# Designing a Helical Minibinder Against a DUF4124 Domain-Containing Protein

The target is a DUF4124 domain-containing protein from Pseudoalteromonas.

Target sequence: MKRLTALLIIPFTCSALDYYKCTTPDGVVFSQFPCEKQQQQQSLSFQSVNTSTKPFAQKDTIDNYIKKQHILHVQSDIKGVEHKISTLKKARLNELAQLKSQLEKHMSKEEKTALKREVKAKRKQIKEEYKDLIDFQKDELKRLKAVLASKR

Starting binder, 65 residues: DEIARLRRFFRRFLREIKSNQNPELKRRMAIFVFKRMRKRFGKTKEGRILIPYYYIYLKYIVTKP

Here is the predicted structure of the unmutated complex.
């Protein structure tokens, strides 16, 4: 049953047989993703699936419908990314608050001084890690807004 | 210390990648993670050794059915 569920979501990356051999200054790297500008690429593979042919002006009406559905999907994705950014900001606040609450425990002066130093370091780490996660979502938002603008 | 920073960076993103069912989004996340790893850690000896292994693992996670 779990394997059948995975079949419904199978990515078309076509697994490990489709990869790029990237020559970097540090050596050879194998990647399923295109190489950076300074890296040599070999080949791409793709899968093309079925076509169907419809002869009449019905195609133009269907094409307009499909275009409108794509616009709606992009708009929905934008809202989803905005929500994710908000969720990440809230999660960051919660982790920072939970960390700060550790300073409210009864402890010796030496323990509190050591804990303050540890809390400060962990606070910086948490902020940095959430910034990376949020940065990805902001890049996605920028990409999606550009896609929407090109379709309007 | 750098190894620990790299592991924490990777683990946090891996959690996000595994929680997502959209294969194209997972692929774009993996590209972002790889670029950021190289930019931030790629100049250290430890990063140059470890980043290829993290990259292979990303590929496995993204292509797993």
């Amino acid at each position: 049953m779990k394997r059948l569920t995975a079949l419904l979501i199978i990515p078309f990356t076509c697994s490990a047989l489709d990869y790029y051999k990237c020559t970097t200054p540090d050596g050879v790297v194998f990647s399923q993703f295109p190489c950076e500008k300074q890296q040599q690429q070999q080949s791409l593979s793709f899968q093309s699936v079925n076509t169907s042919t419809k002869p009449f002006a019905q195609k133009d009406t269907i094409d307009n419908y499909i275009k409108k559905q794509h616009i709606l999907h992009v708009q929905s994705d934008i809202k989803g990314v905005e929500h994710k950014i908000s969720t990440l900001k809230k999660a960051r606040l919660n982790e920072l608050a939970q960390l700060k609450s550790q300073l409210e425990k009864h402890m010796s002066k030496e323990e509190k001084t050591a804990l303050k130093r540890e809390v400060k370091a962990k606070r910086k780490q948490i902020k940095e890690e959430y910034k990376d996660l949020i940065d990805f979502q902001k890049d996605e938002l920028k990409r999606l807004k550009a896609v929407l603008a090109s379709k309007r | 210390d750098e190894i620990a920073r790299l592991r924490r960076f990777f683990r946090r993103f891996l959690r996000e990648i595994k929680s997502n069912q959209n294969p194209e989004l997972k692929r774009r996340m993996a590209i972002f993670v790889f670029k950021r790893m190289r930019k931030r850690f790629g100049k250290t000896k430890e990063g140059r050794i470890l980043i290829p292994y993290y990259y292979i693992y990303l590929k496995y996670i993204v292509t797993k059915p």

The structures and the changes in binding described here are computed by a model; none of them has been measured.

## Helix 2 facing F136

Round 1

Problem: L25, on the binder's helix 2, rests against the target's F136 and E140. What does the substitution L25M do, trading a branched greasy side chain for a longer, flexible one?

Solution: Predicted binding is essentially unchanged, so the starting design remains the running best. M25 keeps both contacts, and the binder's R28 also reaches F136 in a slightly shifted pose. The likely reason is that one hydrophobic side chain replaces another of similar size.

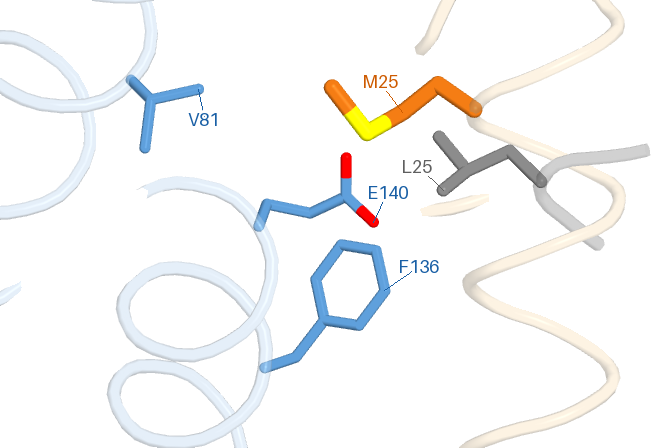
Close-up of L25M, with the old side chain in gray, the new one in orange and the target's V81, F136 and E140 in blue. Here and below, any dashes link polar atoms that lie close in one sampled model; the discussion ignores those that don't recur across predictions.

Round 2

Problem: M29, one helical turn after L25, lies against the target's F136. R11, on helix 1, has no lasting target contact. What happens with R11E + M29A?

Solution: The pair is a far poorer predicted binder, and the running best stays. A29 still meets F136, but with a much smaller side chain, and the binder's R5 loses its salt bridge with the target's E128 as the pose moves. Shrinking a hydrophobic contact and reversing a charge could both hurt; this round cannot separate them.

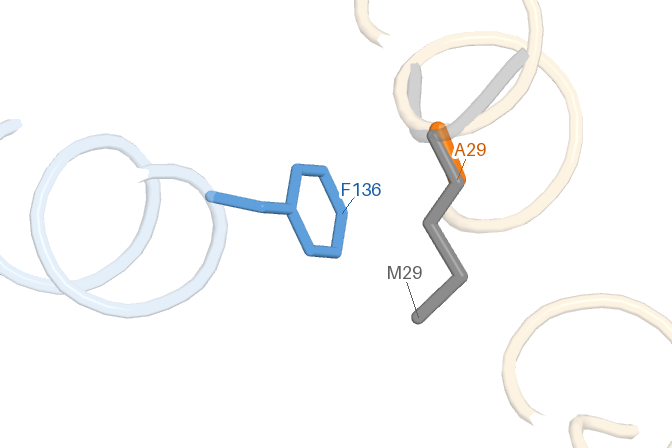
Close-up of M29A from the R11E + M29A round, with the old binder laid onto the new pose and the target's F136 drawn.

Round 3

Problem: M29A returns, now with T63S. T63 is near the end of helix 3 and has no steady contact with the target. How does M29A + T63S fare?

Solution: It is predicted to diminish binding greatly, so nothing is carried forward. The model does not settle on a placement it trusts, which leaves no new contacts to interpret. Less hydrophobic surface facing F136 is a plausible cause, though the pair alone does not prove it.

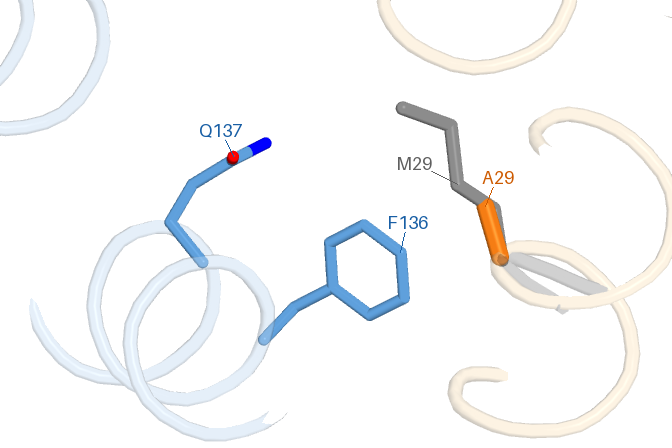
Close-up of M29A from the M29A + T63S round, with the variant laid onto the earlier design's pose and the target's F136 and Q137 drawn.

## The early turns of helix 1

Round 4

Problem: R7 sits on helix 1 without a steady target contact. Does R7K, which keeps the positive charge, matter?

Solution: By the score it is level with the running best, which stays as it was. K7 makes no steady contact either, although the pose shifts. Keeping the charge at a position that does not touch the target probably explains the small effect.

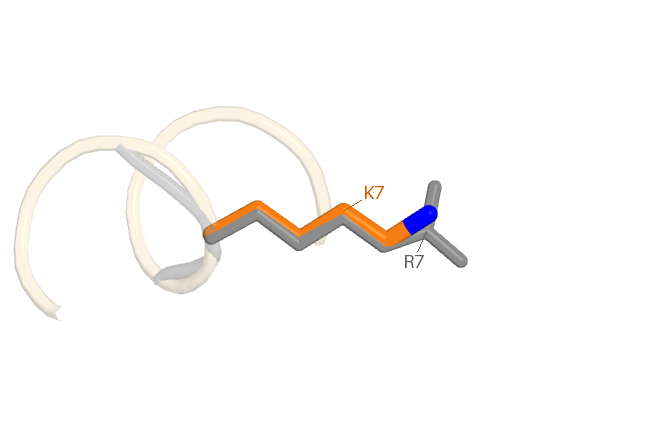
Close-up of R7K, with the old binder laid onto the new pose and no target residue close enough to draw.

## Helix 2, from F136 to the acidic residues

Round 5

Problem: M29A is now tried alone. M29 still rests on the target's F136; what is that side chain worth?

Solution: The single substitution is expected to be a much weaker binder, and it is dropped. Again the model gives no placement worth reading in detail. With no partner to share the blame, the loss belongs to M29A, probably because alanine offers F136 too little hydrophobic surface.

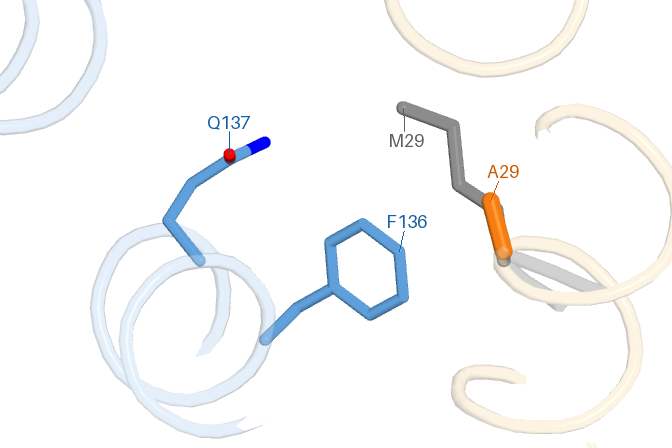
Close-up of M29A, with the variant laid onto the earlier design's pose and the target's F136 and Q137 drawn.

Round 6

Problem: F32 lies against the target's D135 and F136, while R36, a turn later, forms salt bridges with D132 and D135. What does F32Y + R36Q do?

Solution: This pair is far inferior by the score, so the running best holds. The predicted placement is too uncertain to list new contacts. Glutamine has no charge to offer the two aspartates, which is a likely part of the loss, but the share due to F32Y is unknown.

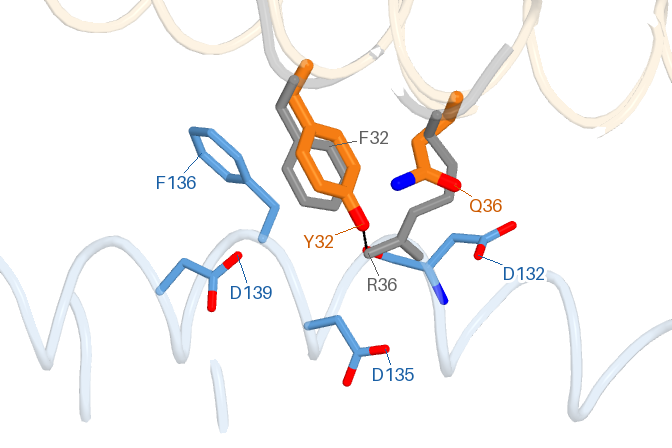
Close-up of F32Y + R36Q beside the target's D132, D135, F136 and D139.

Round 7

Problem: L25 touches the target's F136 and E140; I61, on helix 3, has no steady target contact. What comes of L25V + I61A?

Solution: The pair is a better predicted binder and becomes the running best. V25 keeps F136 but gives up E140, and A61 still makes no steady contact. The contacts do not explain the gain, and neither substitution can be credited on its own.

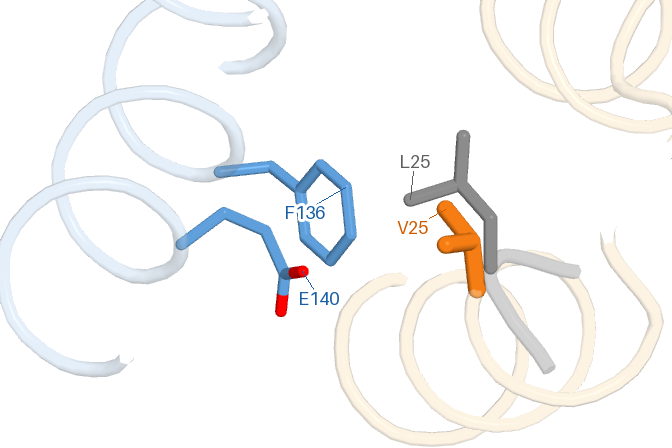
Close-up of L25V from the L25V + I61A round, with the target's F136 and E140 drawn.

## Helices 1 and 2 together

Round 8

Problem: On the new running best, R7K joins M29A. R7 is still free of steady target contacts and M29 still sits on F136. Does the new background change the answer?

Solution: The variant is predicted to bind less well and is not kept. A29 stays against F136; the binder's E16 gains contact with the target's L133, and R36 moves from D132 toward D135. These gains evidently do not make up for the smaller side chain at 29, the likelier culprit since R7K alone was neutral earlier.

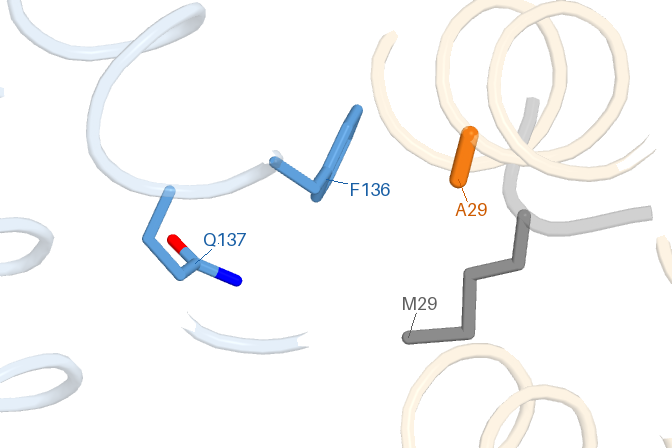
Close-up of M29A from the R7K + M29A round, with the target's F136 and Q137 drawn.

Round 9

Problem: R5, near the start of helix 1, only grazes the target's Q125 and E128 in this pose, and M29 covers F136. What does R5K + M29A do?

Solution: It is expected to be a far weaker binder, and the running best stays. K5 has no steady contact, A29 keeps a reduced hold on F136, and R36 no longer rests on D132. Lost hydrophobic surface at 29 again fits, while any part played by R5K stays open.

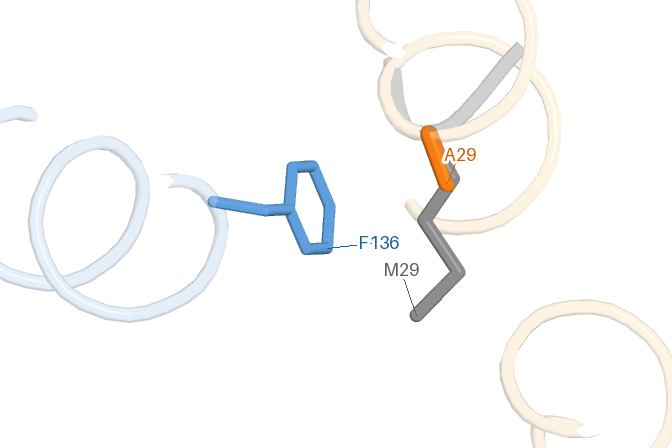
Close-up of M29A from the R5K + M29A round, with the old binder laid onto the new pose and the target's F136 drawn.

## Helix 3

Round 10

Problem: Y55 and Y60 are on helix 3, and neither holds a steady target contact. What is the effect of Y55N + Y60F?

Solution: The score barely moves, and the running best is retained. N55 and F60 make no steady contacts either, which fits a change away from the working interface.

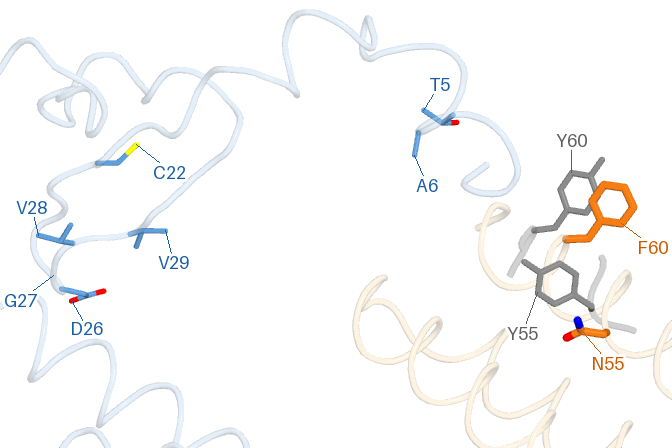
Close-up of Y55N + Y60F, with the target's T5, A6, C22, D26, G27, V28 and V29 drawn.

Round 11

Problem: K59, between those two tyrosines, also lacks a steady target contact. Is K59R, one positive charge for another, just as quiet?

Solution: It is a poorer predicted binder and is set aside. R59 gains no steady contact, while R36, on helix 2, loses its packing on the target's D132 as the pose shifts. The contacts give no clear reason for the drop.

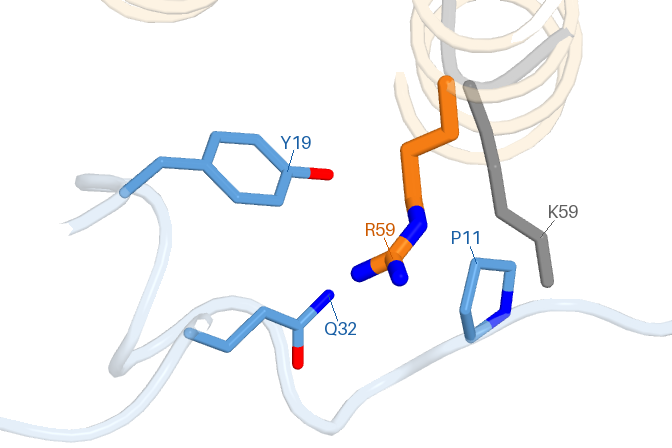
Close-up of K59R, with the old binder laid onto the new pose and the target's P11, Y19 and Q32 drawn.

## The middle of helix 1

Round 12

Problem: R12 forms salt bridges with the target's E95 and E129, hydrogen-bonds to Y130 and touches L133. Next to it, F13 covers D132, L133 and F136. What does R12K + F13D do?

Solution: Binding is predicted to fall sharply, and the pair is rejected. No trustworthy placement emerges. An acidic side chain in place of an aromatic one, beside D132 and two hydrophobic residues, is a likely problem, though R12K changed at the same time.

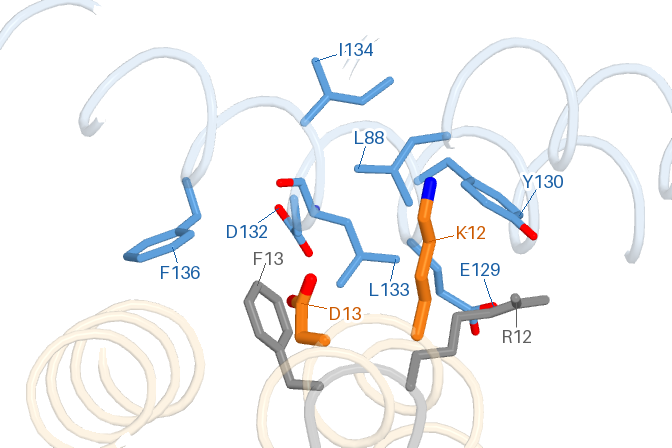
Close-up of R12K + F13D, with the variant laid onto the earlier design's pose and the target's L88, E129, Y130, D132, L133, I134 and F136 drawn.

Round 13

Problem: F13 is tested alone as F13W, against the same D132, L133 and F136. What does a larger aromatic ring system do here?

Solution: The substitution is superior by the score and becomes the running best. W13 keeps all three contacts. Around it, E16 reaches L133 but loses its salt bridge with K84, and R12 loses the one with E95. Tryptophan's larger aromatic surface probably outweighs those losses.

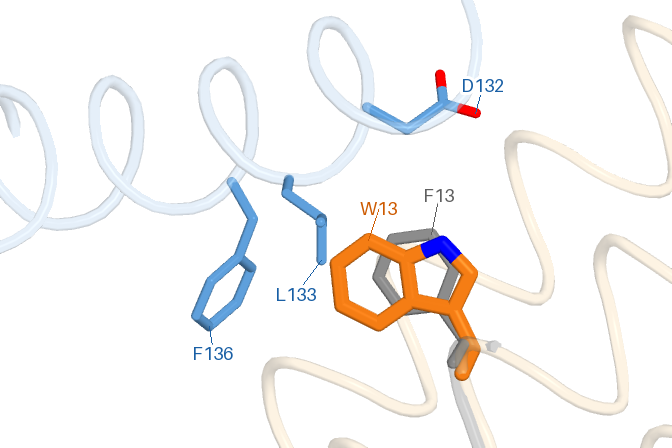
Close-up of F13W, with the old binder laid onto the new pose and the target's D132, L133 and F136 drawn.

## Helix 1 beside E128, E129 and D132

Round 14

Problem: F9, a turn before W13, rests on the target's D132, while R7 has no steady contact. What does R7K + F9Y do?

Solution: The pair is predicted to boost binding and is carried forward as the running best. Y9 touches E129 as well as D132 and hydrogen-bonds to D132; nearby, R8 gains a salt bridge with E95. The added polar group at 9 suits an acidic neighbor, and R7K was neutral alone, so F9Y is the likelier source, though not an isolated one.

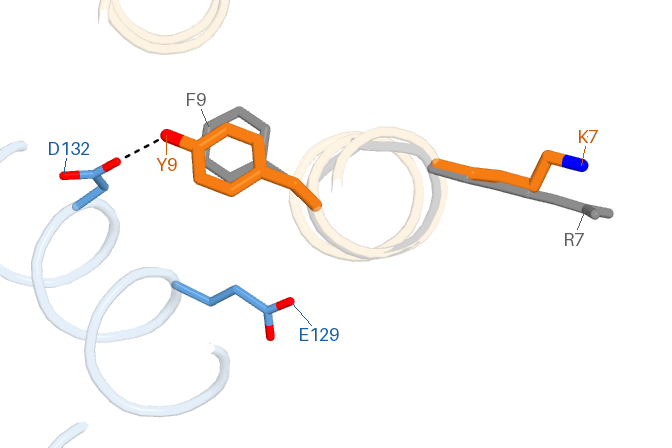
Close-up of R7K + F9Y, with the old binder laid onto the new pose and the target's E129 and D132 drawn.

Round 15

Problem: R5 now touches Q125 and forms a salt bridge with E128. Can R5K do the same job?

Solution: The two designs are nearly tied in predicted binding, so R5 stays. K5 still touches Q125, and its backbone hydrogen-bonds to that residue, but the salt bridge with E128 is gone. The binder's R40 picks up E128 instead, which may balance the loss.

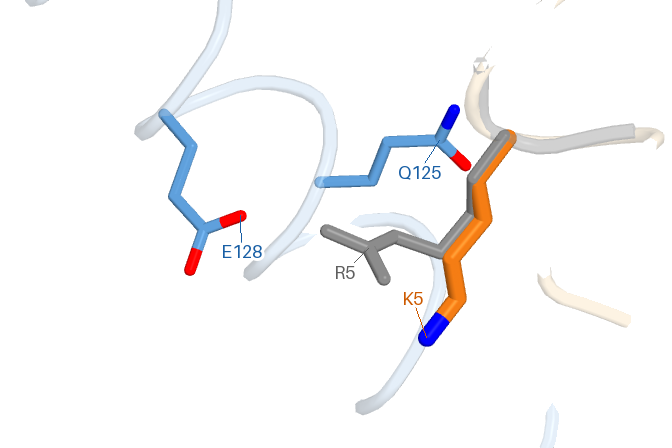
Close-up of R5K beside the target's Q125 and E128.

## Helix 2 across D132, D135 and F136

Round 16

Problem: F32 touches D132, D135 and F136; R40 forms a salt bridge with D132 but also sits near the like-charged K131. What does F32M + R40K do?

Solution: It is a far poorer predicted binder, and the running best stands. M32 keeps only F136, K40 keeps its salt bridge with D132, and R5 loses E128. The loss of an aromatic ring at 32 is a reasonable suspect, but the substitutions were not separated.

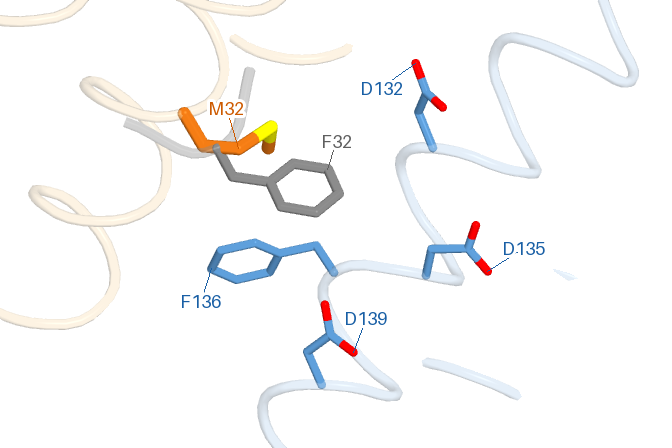
Close-up of F32M from the F32M + R40K round, with the target's D132, D135, F136 and D139 drawn.

## The overall best

The design from round 14 finishes as the overall best, and is predicted to bind far better than the start. It carries R7K, F9Y, F13W, L25V and I61A.

Final binder: DEIARLKRYFRRWLREIKSNQNPEVKRRMAIFVFKRMRKRFGKTKEGRILIPYYYIYLKYAVTKP

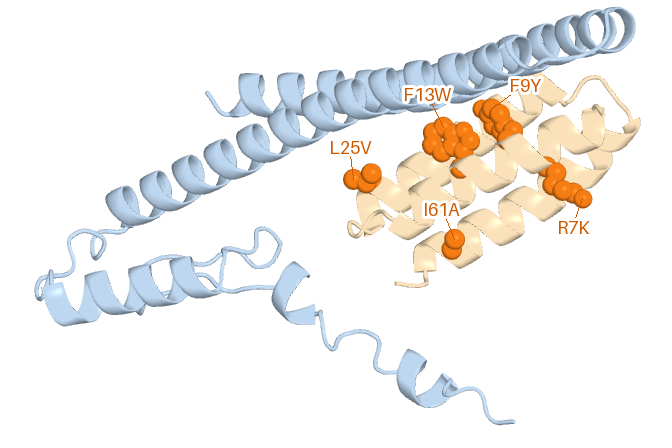
The whole final complex, with the target in pale blue, the binder in pale orange and the side chains that differ from the start as orange spheres.

## What this target wants from a binder

The predictions favor a two-helix grip on a target surface that mixes hydrophobic and acidic residues. Its hydrophobic center is F136, with L133 alongside. Position 13 favors a large aromatic, with tryptophan ahead of phenylalanine. Position 29 needs more than alanine: M29A scored worse every time, including alone. Position 25 accepts leucine, methionine or valine, though valine was tested only together with I61A. Phenylalanine is the safest choice at 32, since both rounds that replaced it did badly, each with a second change.

Around that center, positive side chains suit E95, E128, E129, D132, D135 and E140. R8, R12, R28, R36 and R40 supply them, and position 5 takes arginine or lysine about equally. Tyrosine at 9 looks favorable beside D132. E16 is the useful exception, an acidic residue that pairs with the target's K84.

What to avoid is trimming M29, and probably placing an acidic residue at 13 or removing the charge at 36, although those last two were tested only in pairs. Lack of contact does not guarantee freedom, either: K59R is predicted to weaken binding without touching the target.